A nanobody against L-threonylcarbamoyladenylate synthase

The target is L-threonylcarbamoyladenylate synthase from Actinomycetota, or possibly one domain of it, an enzyme that makes a precursor for tRNA modification. The site considered here consists largely of loops, bordered by strands and a little helix. All structures are computed models, and the effects on binding are estimates that no experiment has checked.

Target sequence: MAGMSDVGAAIDALERGELVVIPTDTVYGVAGSLEVHSIDALFSLKRRPYDKPLPVLGADVEVLAEIALFDDRARILAERYWPGPLTLVVPRAEGFGLPLGRGGEASVAVRVPAHPLGLAVLRGSGPLAVTSANVSGEPDAHSIEDARAALGDSIAVYVDGGPCEGDPSTVLSLMHDVPRVLRPGSISDEELSRALDQR

Starting nanobody: EVQLVESGGGLVQPGGSLRLSCTTSTSLSSIDIVGWYRQAPGKQRELVASITSDGSTNYADSMKGRFTISRDNARNTVFLEMNNLTTEDTAVYYCNATIFLPYSHDTNYWGQGTQVTVSS

A model of the two together, with the target as the first chain:
């Protein structure tokens, strides 16, 4: 696996509260540990409005279950589509109170990405807050060169996983009895409805 | 879902001026950042100027004092006024709309571009 020394360096940097760039199955992401300083750094780096909560990536459902409640619907969809381009918005696990942005205090957006090096980092670090590795208002980072050009010395470690050219994930809310698509993506409404009709 | 249409490009002499327009298919108030970018042949696309929904502006250093970005919410249009143009400003100019979504990374929409040619 190319970049295994980068994976270890990224995990070490995340343990120090520093930001890293990781490949995903969609675009390159800039990631921070689930702690206040790292979350604030992500909002500042991206000039992201605080009323736009950040999503969280994890290595698997069991790790994400420490911060998120997976009901039967969520488990069916996770089993079918993860690793992959589906983000689930679900209730927070009891005791998980970290602010990820204003307006999302009762919920958390979670995904298991389909990229081997991204997953290798997530296995070692635990769940990470992740957003796109670009300067806001500039093109998405599809290569490590794009990400370096955009973010430069703000980032402790860049994990090069080759081209990342996937479409954005579908974002589905399971906060209520009727699931609601918050952002369309690769997985269609019809596919999601079909998967859930078997419960 | 946001469509962007650029206009106002063309041929201009050095020292001249142009005004570019970017019209959005949705309300400007629903777009967090509108930016102008340019790309000359063989070069990377670079920021020229951007404006947020609350009117805050940002300019690349080389454009300060020569270029002005502004917005007209009633017409869903963002303008780039370019003054004192030189041949180094020759490029395709692109409009970008950035929307930050809850629980997701930002989404970017691009126009098709408008050519600006400054020739002596």
């Amino acid at each position: 696996m190319a970049g295994m020394s980068d994976v270890g360096a990224a995990i070490d940097a995340l343990e120090r509260g520093e930001l890293v760039v990781i490949p995903t199955d969609t675009v390159y992401g800039v990631a921070g540990s689930l702690e206040v300083h790292s979350i604030d750094a992500l909002f500042s780096l991206k000039r992201r409005p605080y009323d736009k909560p950040l999503p969280v990536l994890g290595a698997d459902v069991e790790v994400l279950a420490e911060i998120a409640l997976f009901d039967d619907r969520a488990r069916i969809l996770a089993e079918r589509y993860w690793p992959g381009p589906l983000t689930l918005v679900v209730p927070r696990a009891e005791g998980f109170g970290l602010p990820l942005g204003r307006g999302g205090e009762a919920s958390v957006a979670v995904r298991v990405p389909a990229h081997p090096l991204g997953l290798a980092v997530l296995r070692g670090s635990g769940p990470l807050a992740v957003t796109s590795a670009n300067v806001s208002g500039e093109p998405d980072a599809h290569s490590i060169e794009d990400a370096r050009a955009a973010l430069g010395d703000s980032i402790a470690v860049y994990v090069d996983g080759g081209p990342c050219e996937g479409d954005p994930s579908t974002v589905l809310s399971l906060m209520h009895d009727v699931p609601r698509v918050l952002r369309p993506g690769s997985i269609s409404d019809e596919e999601l409805s079909r998967a859930l009709d078997q419960r | 879902e946001v469509q962007l249409v650029e206009s106002g490009g063309g041929l201009v002499q050095p020292g001249g001026s142009l005004r570019l327009s970017c019209t959005t298919s949705t309300s400007l108030s629903s777009i967090d950042i509108v930016g102008w970018y340019r790309q000359a042949p063989g070069k990377q696309r670079e920021l020229v100027a951007s404006i947020t929904s609350d009117g805050s502006t940002n300019y690349a250093d080389s454009m300060k004092g020569r270029f002005t970005i502004s917005r007209d919410n009633a017409r869903n249009t963002v303008f780039l006024e370019m003054n004192n143009l030189t041949t180094e400003d020759t490029a395709v100019y692109y409009c970008n709309a950035t929307i930050f979504l809850p629980y997701s990374h930002d989404t970017n929409y691009w126009g098709q571009g408008t050519q600006v040619t400054v020739s002596s």

Residues are numbered sequentially along each chain, not by an antibody scheme. Each mutant is compared with the parent sequence, the best design up to that point. The starting nanobody has no reliably modeled position on the target.

The CDR3 mutant H105F/D106E is predicted to be tolerated, with no clear gain. It does settle onto the target, with F105 against target V27, P55 and V130 to S132, and E106 forming a salt bridge to target K46 and a hydrogen bond to N134. Why these contacts bring no advantage is unclear, and the parent stays.

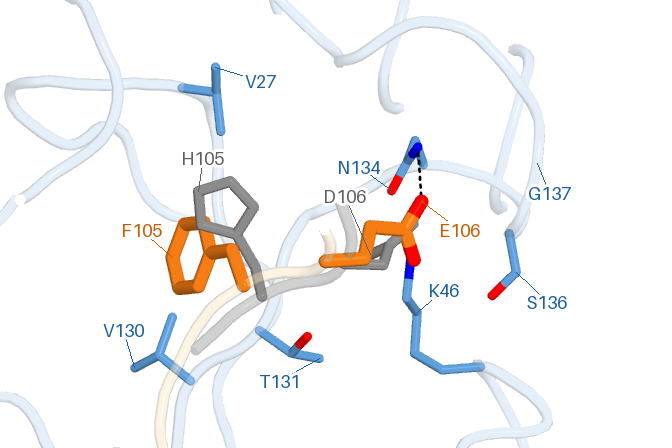
H105F/D106E near target V27, K46, T131 and N134, with old side chains in gray, new ones in orange and target residues in blue. Here and below, any dashes link polar atoms that lie close in one sampled model; a bond that most other predictions lack is treated as absent in the text.

D32G/Y103Q, in CDR1 and CDR3, is computed to be unfavorable and is discarded. It removes a carboxylate and an aromatic ring, but neither mutant nor parent docks convincingly, so no contact can account for the loss.

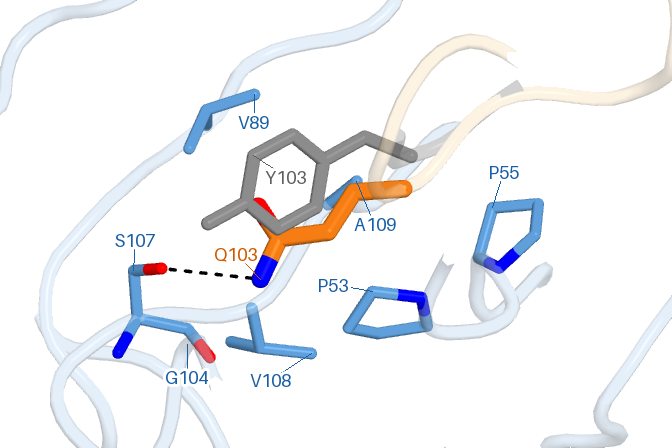
Y103Q with target P53, V89, S107 and A109.

For N58K/I99V the result is a predicted gain, and this mutant becomes the parent sequence. The nanobody now takes a defined position, with K58 in CDR2 lying against target R47 despite their like charges. V99 in CDR3 makes no lasting contact with the target. These contacts do not explain the gain, and neither replacement can be credited alone.

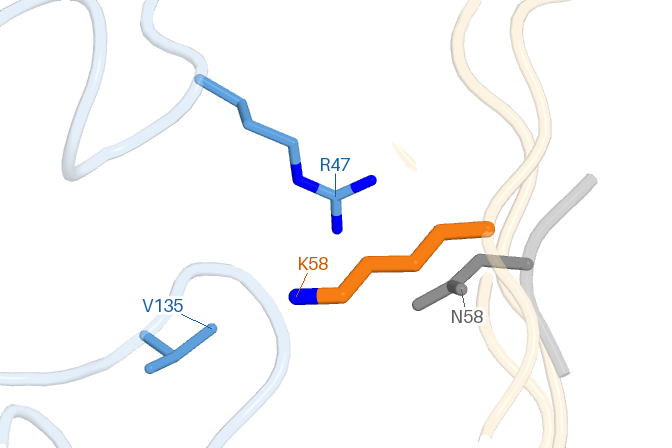
N58K with target R47 and V135.

S50T in CDR2 is computed to be neutral, leaving the parent in place. Serine and threonine both hydrogen bond to target R47, which suggests that the hydroxyl is the useful part and the added methyl matters little.

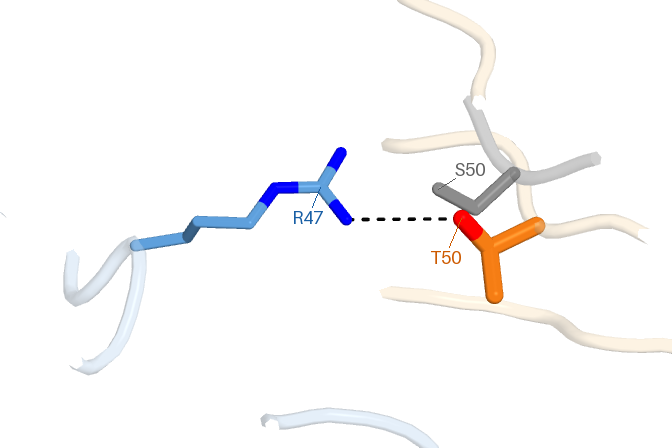
S50T beside target R47.

F100G/L101P in CDR3 is predicted to be severely damaging and is dropped. In the parent, F100 rests on target R48, P49, K52 and S136, while L101 touches R183. Their backbones hydrogen bond to target K52 and R48, respectively. The mutant has no dependable placement. Glycine removes the ring, and proline removes a backbone NH and constrains the loop, so either could be responsible.

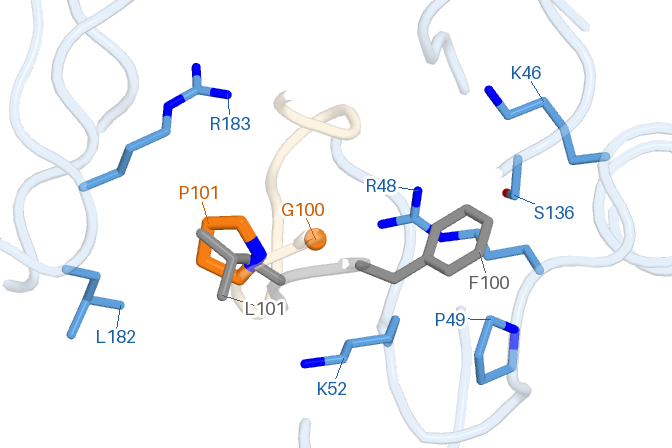
F100G/L101P with target R48, P49, K52, S136 and R183.

Y103M/T107S, also in CDR3, gives a predicted loss and is not kept. The parent's Y103 lies against target P53, V89, A109 and L182, hydrogen bonds to target S107 and pairs its backbone with that of P53. Binder T107 only grazes target R183. The mutant no longer docks reliably, perhaps because flexible methionine fills this nonpolar patch less well than a ring.

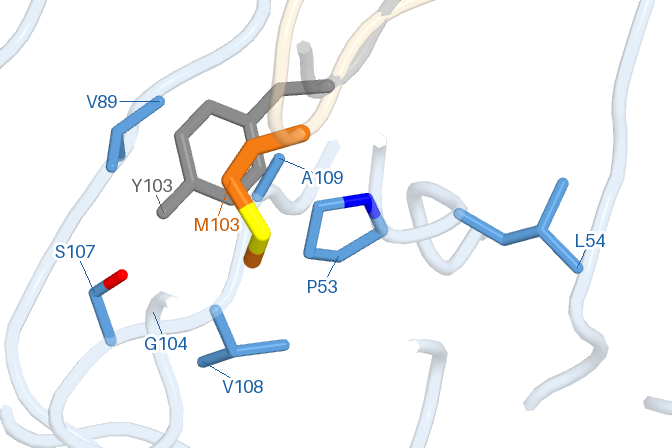
Y103M with target P53, V89, S107 and A109.

I33L/D106Q, in CDR1 and CDR3, is predicted to be advantageous and is carried forward. The contact at binder position 33 shifts from target R47 to S136. D106 had a salt bridge to target K46 and hydrogen bonds to S132 and N134, whereas the longer, neutral Q106 hydrogen bonds to K46 and the V135 backbone. Binder T98 also comes to rest on target S136, while framework Y37 leaves target E138. A closer fit to this target loop may outweigh the lost ion pair.

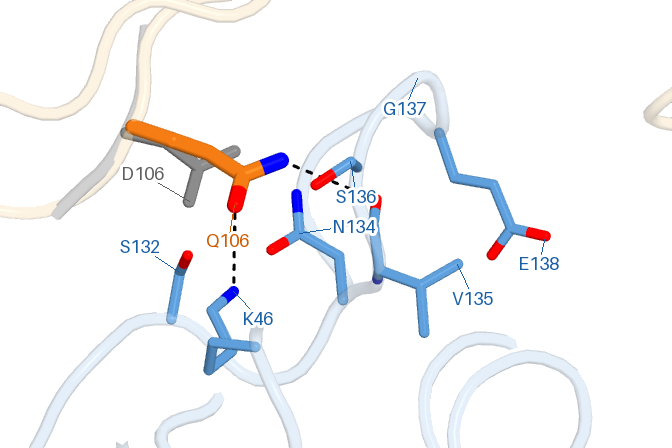
D106Q with target K46, S132, N134 and V135.

The computed effect of Y103F/Q106E is negligible, and the parent is retained. F103 preserves the tyrosine's nonpolar contacts and backbone pairing, giving up the hydrogen bond to target S107. E106 restores the salt bridge to target K46 and the bonds to S132 and N134, but leaves V135. Unless opposing effects cancel, the ring at 103 appears to matter more than its hydroxyl.

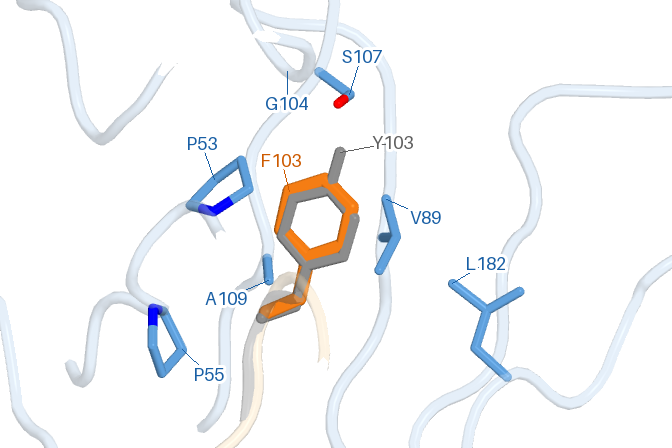
Y103F with target P53, V89, S107 and L182.

S56P/L101F, in CDR2 and CDR3, is computed to be unfavorable and is set aside. P56 loses the serine's marginal contact with target R47. F101 keeps the leucine's contacts with target R48 and R183, but neighboring F100 comes away from target K46 and R47, and T98 from S136. The bulkier ring may displace CDR3, although the proline could also be at fault.

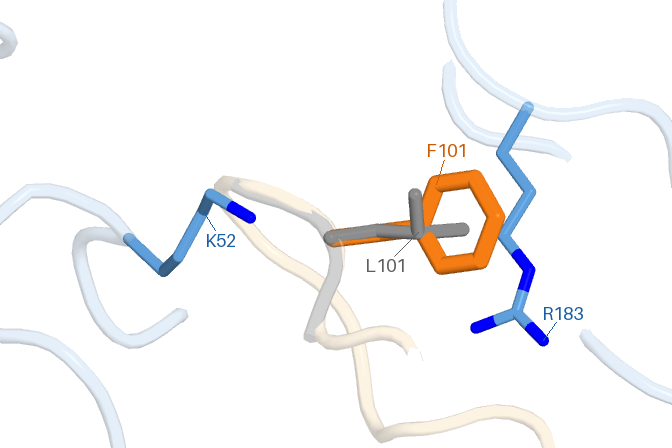
L101F with target K52 and R183.

S53R in CDR2 brings a predicted gain and gives the next parent sequence. Serine had no persistent contact with the target, whereas arginine lies on target P49 and forms a salt bridge with D51. Binder L33 also picks up target R47. The added reach and charge pairing apparently outweigh any repulsion from nearby target K52.

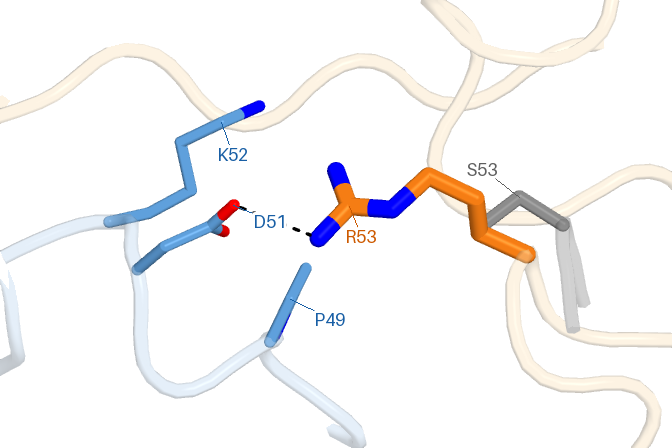
S53R with target P49, D51 and K52.

With L33R in CDR1, the predicted loss is large, and the mutant is rejected. Leucine sits against target R47 and S136, but with arginine the nanobody has no well-defined position. A long, positively charged side chain probably fits poorly so close to target R47.

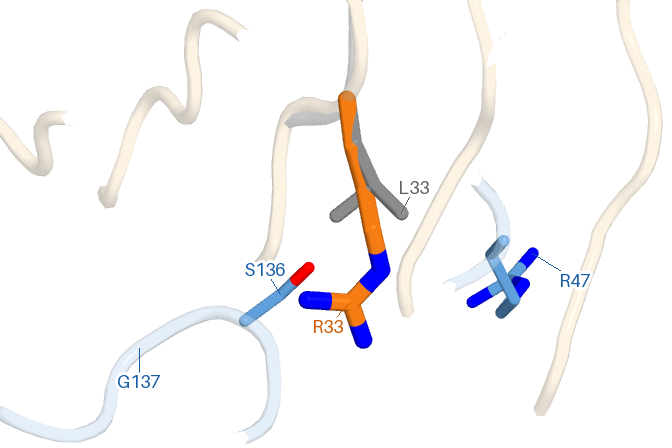
L33R laid onto the parent's pose, with target R47, S136 and G137.

R53N/L101M is predicted to be damaging, so the parent stands. N53 reaches neither target P49 nor D51, and M101 keeps the backbone bond to target R48 but no longer lies against R183. The loss agrees with the benefit computed for R53 alone, though methionine may add to it.

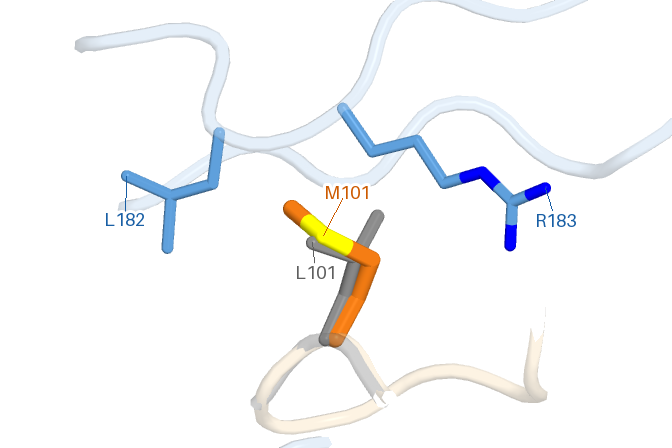
L101M with target L182 and R183.

L33I/H105D is computed to be favorable and becomes the parent sequence. Isoleucine, the original residue at 33, touches target R47 and S136 just as leucine does. H105 merely rested on target S132, while D105 adds hydrogen bonds to that residue's backbone and to T131. Binder T98 also gains a hydrogen bond to target S136, and Q106 a contact with N134. A compact hydrogen bond acceptor at 105 is a plausible source of the gain, but it is not tested alone.

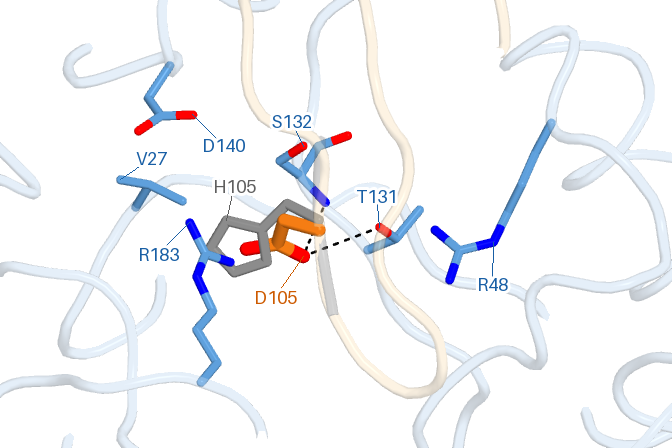
H105D with target R48, T131, S132 and R183.

D105H/Q106E is computed to be strongly unfavorable and is abandoned. Histidine gives up the bonds to target T131 and S132, forming one to R183 instead. E106 makes a salt bridge to target K46 but leaves the V135 backbone, and binder I33 and Y37 withdraw from target S136. Since Q106E was tolerated earlier alongside Y103F, removal of D105 is the likelier cause.

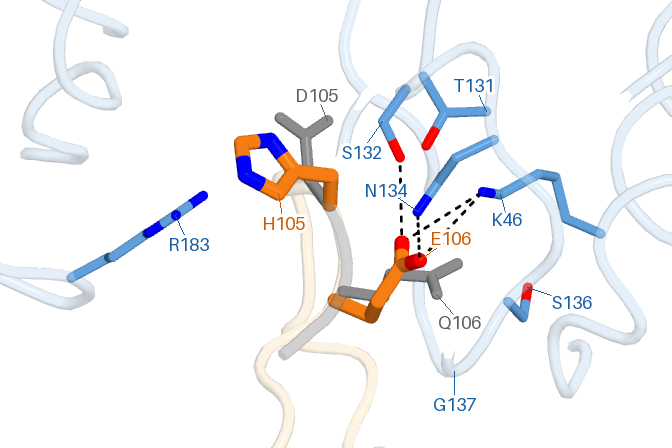
D105H/Q106E with target K46, T131, S132 and N134.

T98S in CDR3 results in a predicted loss and is not adopted. Serine keeps the hydrogen bond to target S136 but loses the threonine's packing against it. Binder Q106 shifts from target N134 and V135 toward S136, and N108 stops resting on target G137. The threonine methyl seems to help seat CDR3 against this loop.

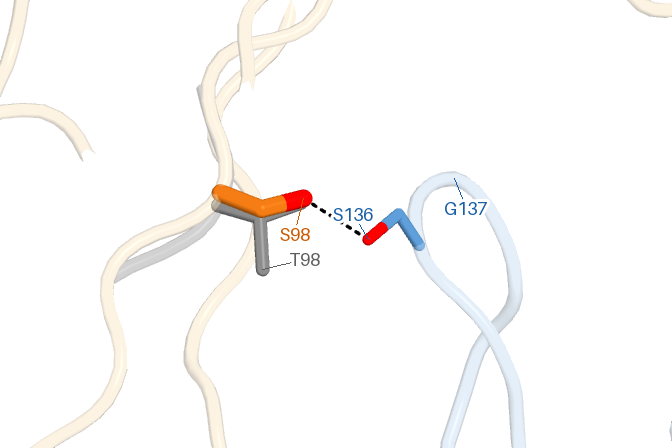
T98S with target S136 and G137.

The best design overall carries S53R/N58K/I99V/H105D/D106Q. It has a confidently modeled interface and is predicted to bind far better than the starting nanobody.

Final sequence: EVQLVESGGGLVQPGGSLRLSCTTSTSLSSIDIVGWYRQAPGKQRELVASITRDGSTKYADSMKGRFTISRDNARNTVFLEMNNLTTEDTAVYYCNATVFLPYSDQTNYWGQGTQVTVSS

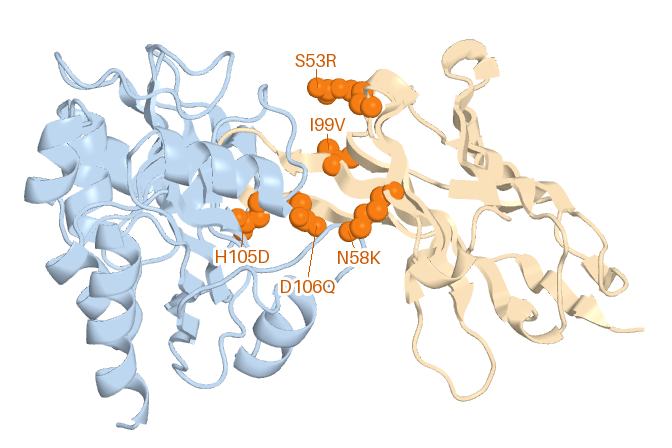
The final complex, with the target in pale blue, the nanobody in pale orange and side chains that differ from the start as orange spheres.

Against this target, the predictions favor an interface carried by CDR3. Binder F100 covers target K46 to P49 and K52, leucine at 101 meets target R183, and an aromatic ring at 103 occupies the patch formed by target P53, V89, A109 and L182. Polar side chains suit the adjoining stretch, with binder D105 at target T131 and S132, Q106 at K46 and V135, and T98 at S136. Outside CDR3, the models favor arginine at 53 to pair with target D51, and accept isoleucine or leucine at 33 and serine or threonine at 50 beside target R47. K58 and V99 are favored as a pair, for reasons unresolved.

The predictions argue against arginine at 33 and serine at 98. On the weaker evidence of paired replacements, they also discourage glycine at 100, proline, phenylalanine or methionine at 101, a nonaromatic residue at 103 and a return to histidine at 105.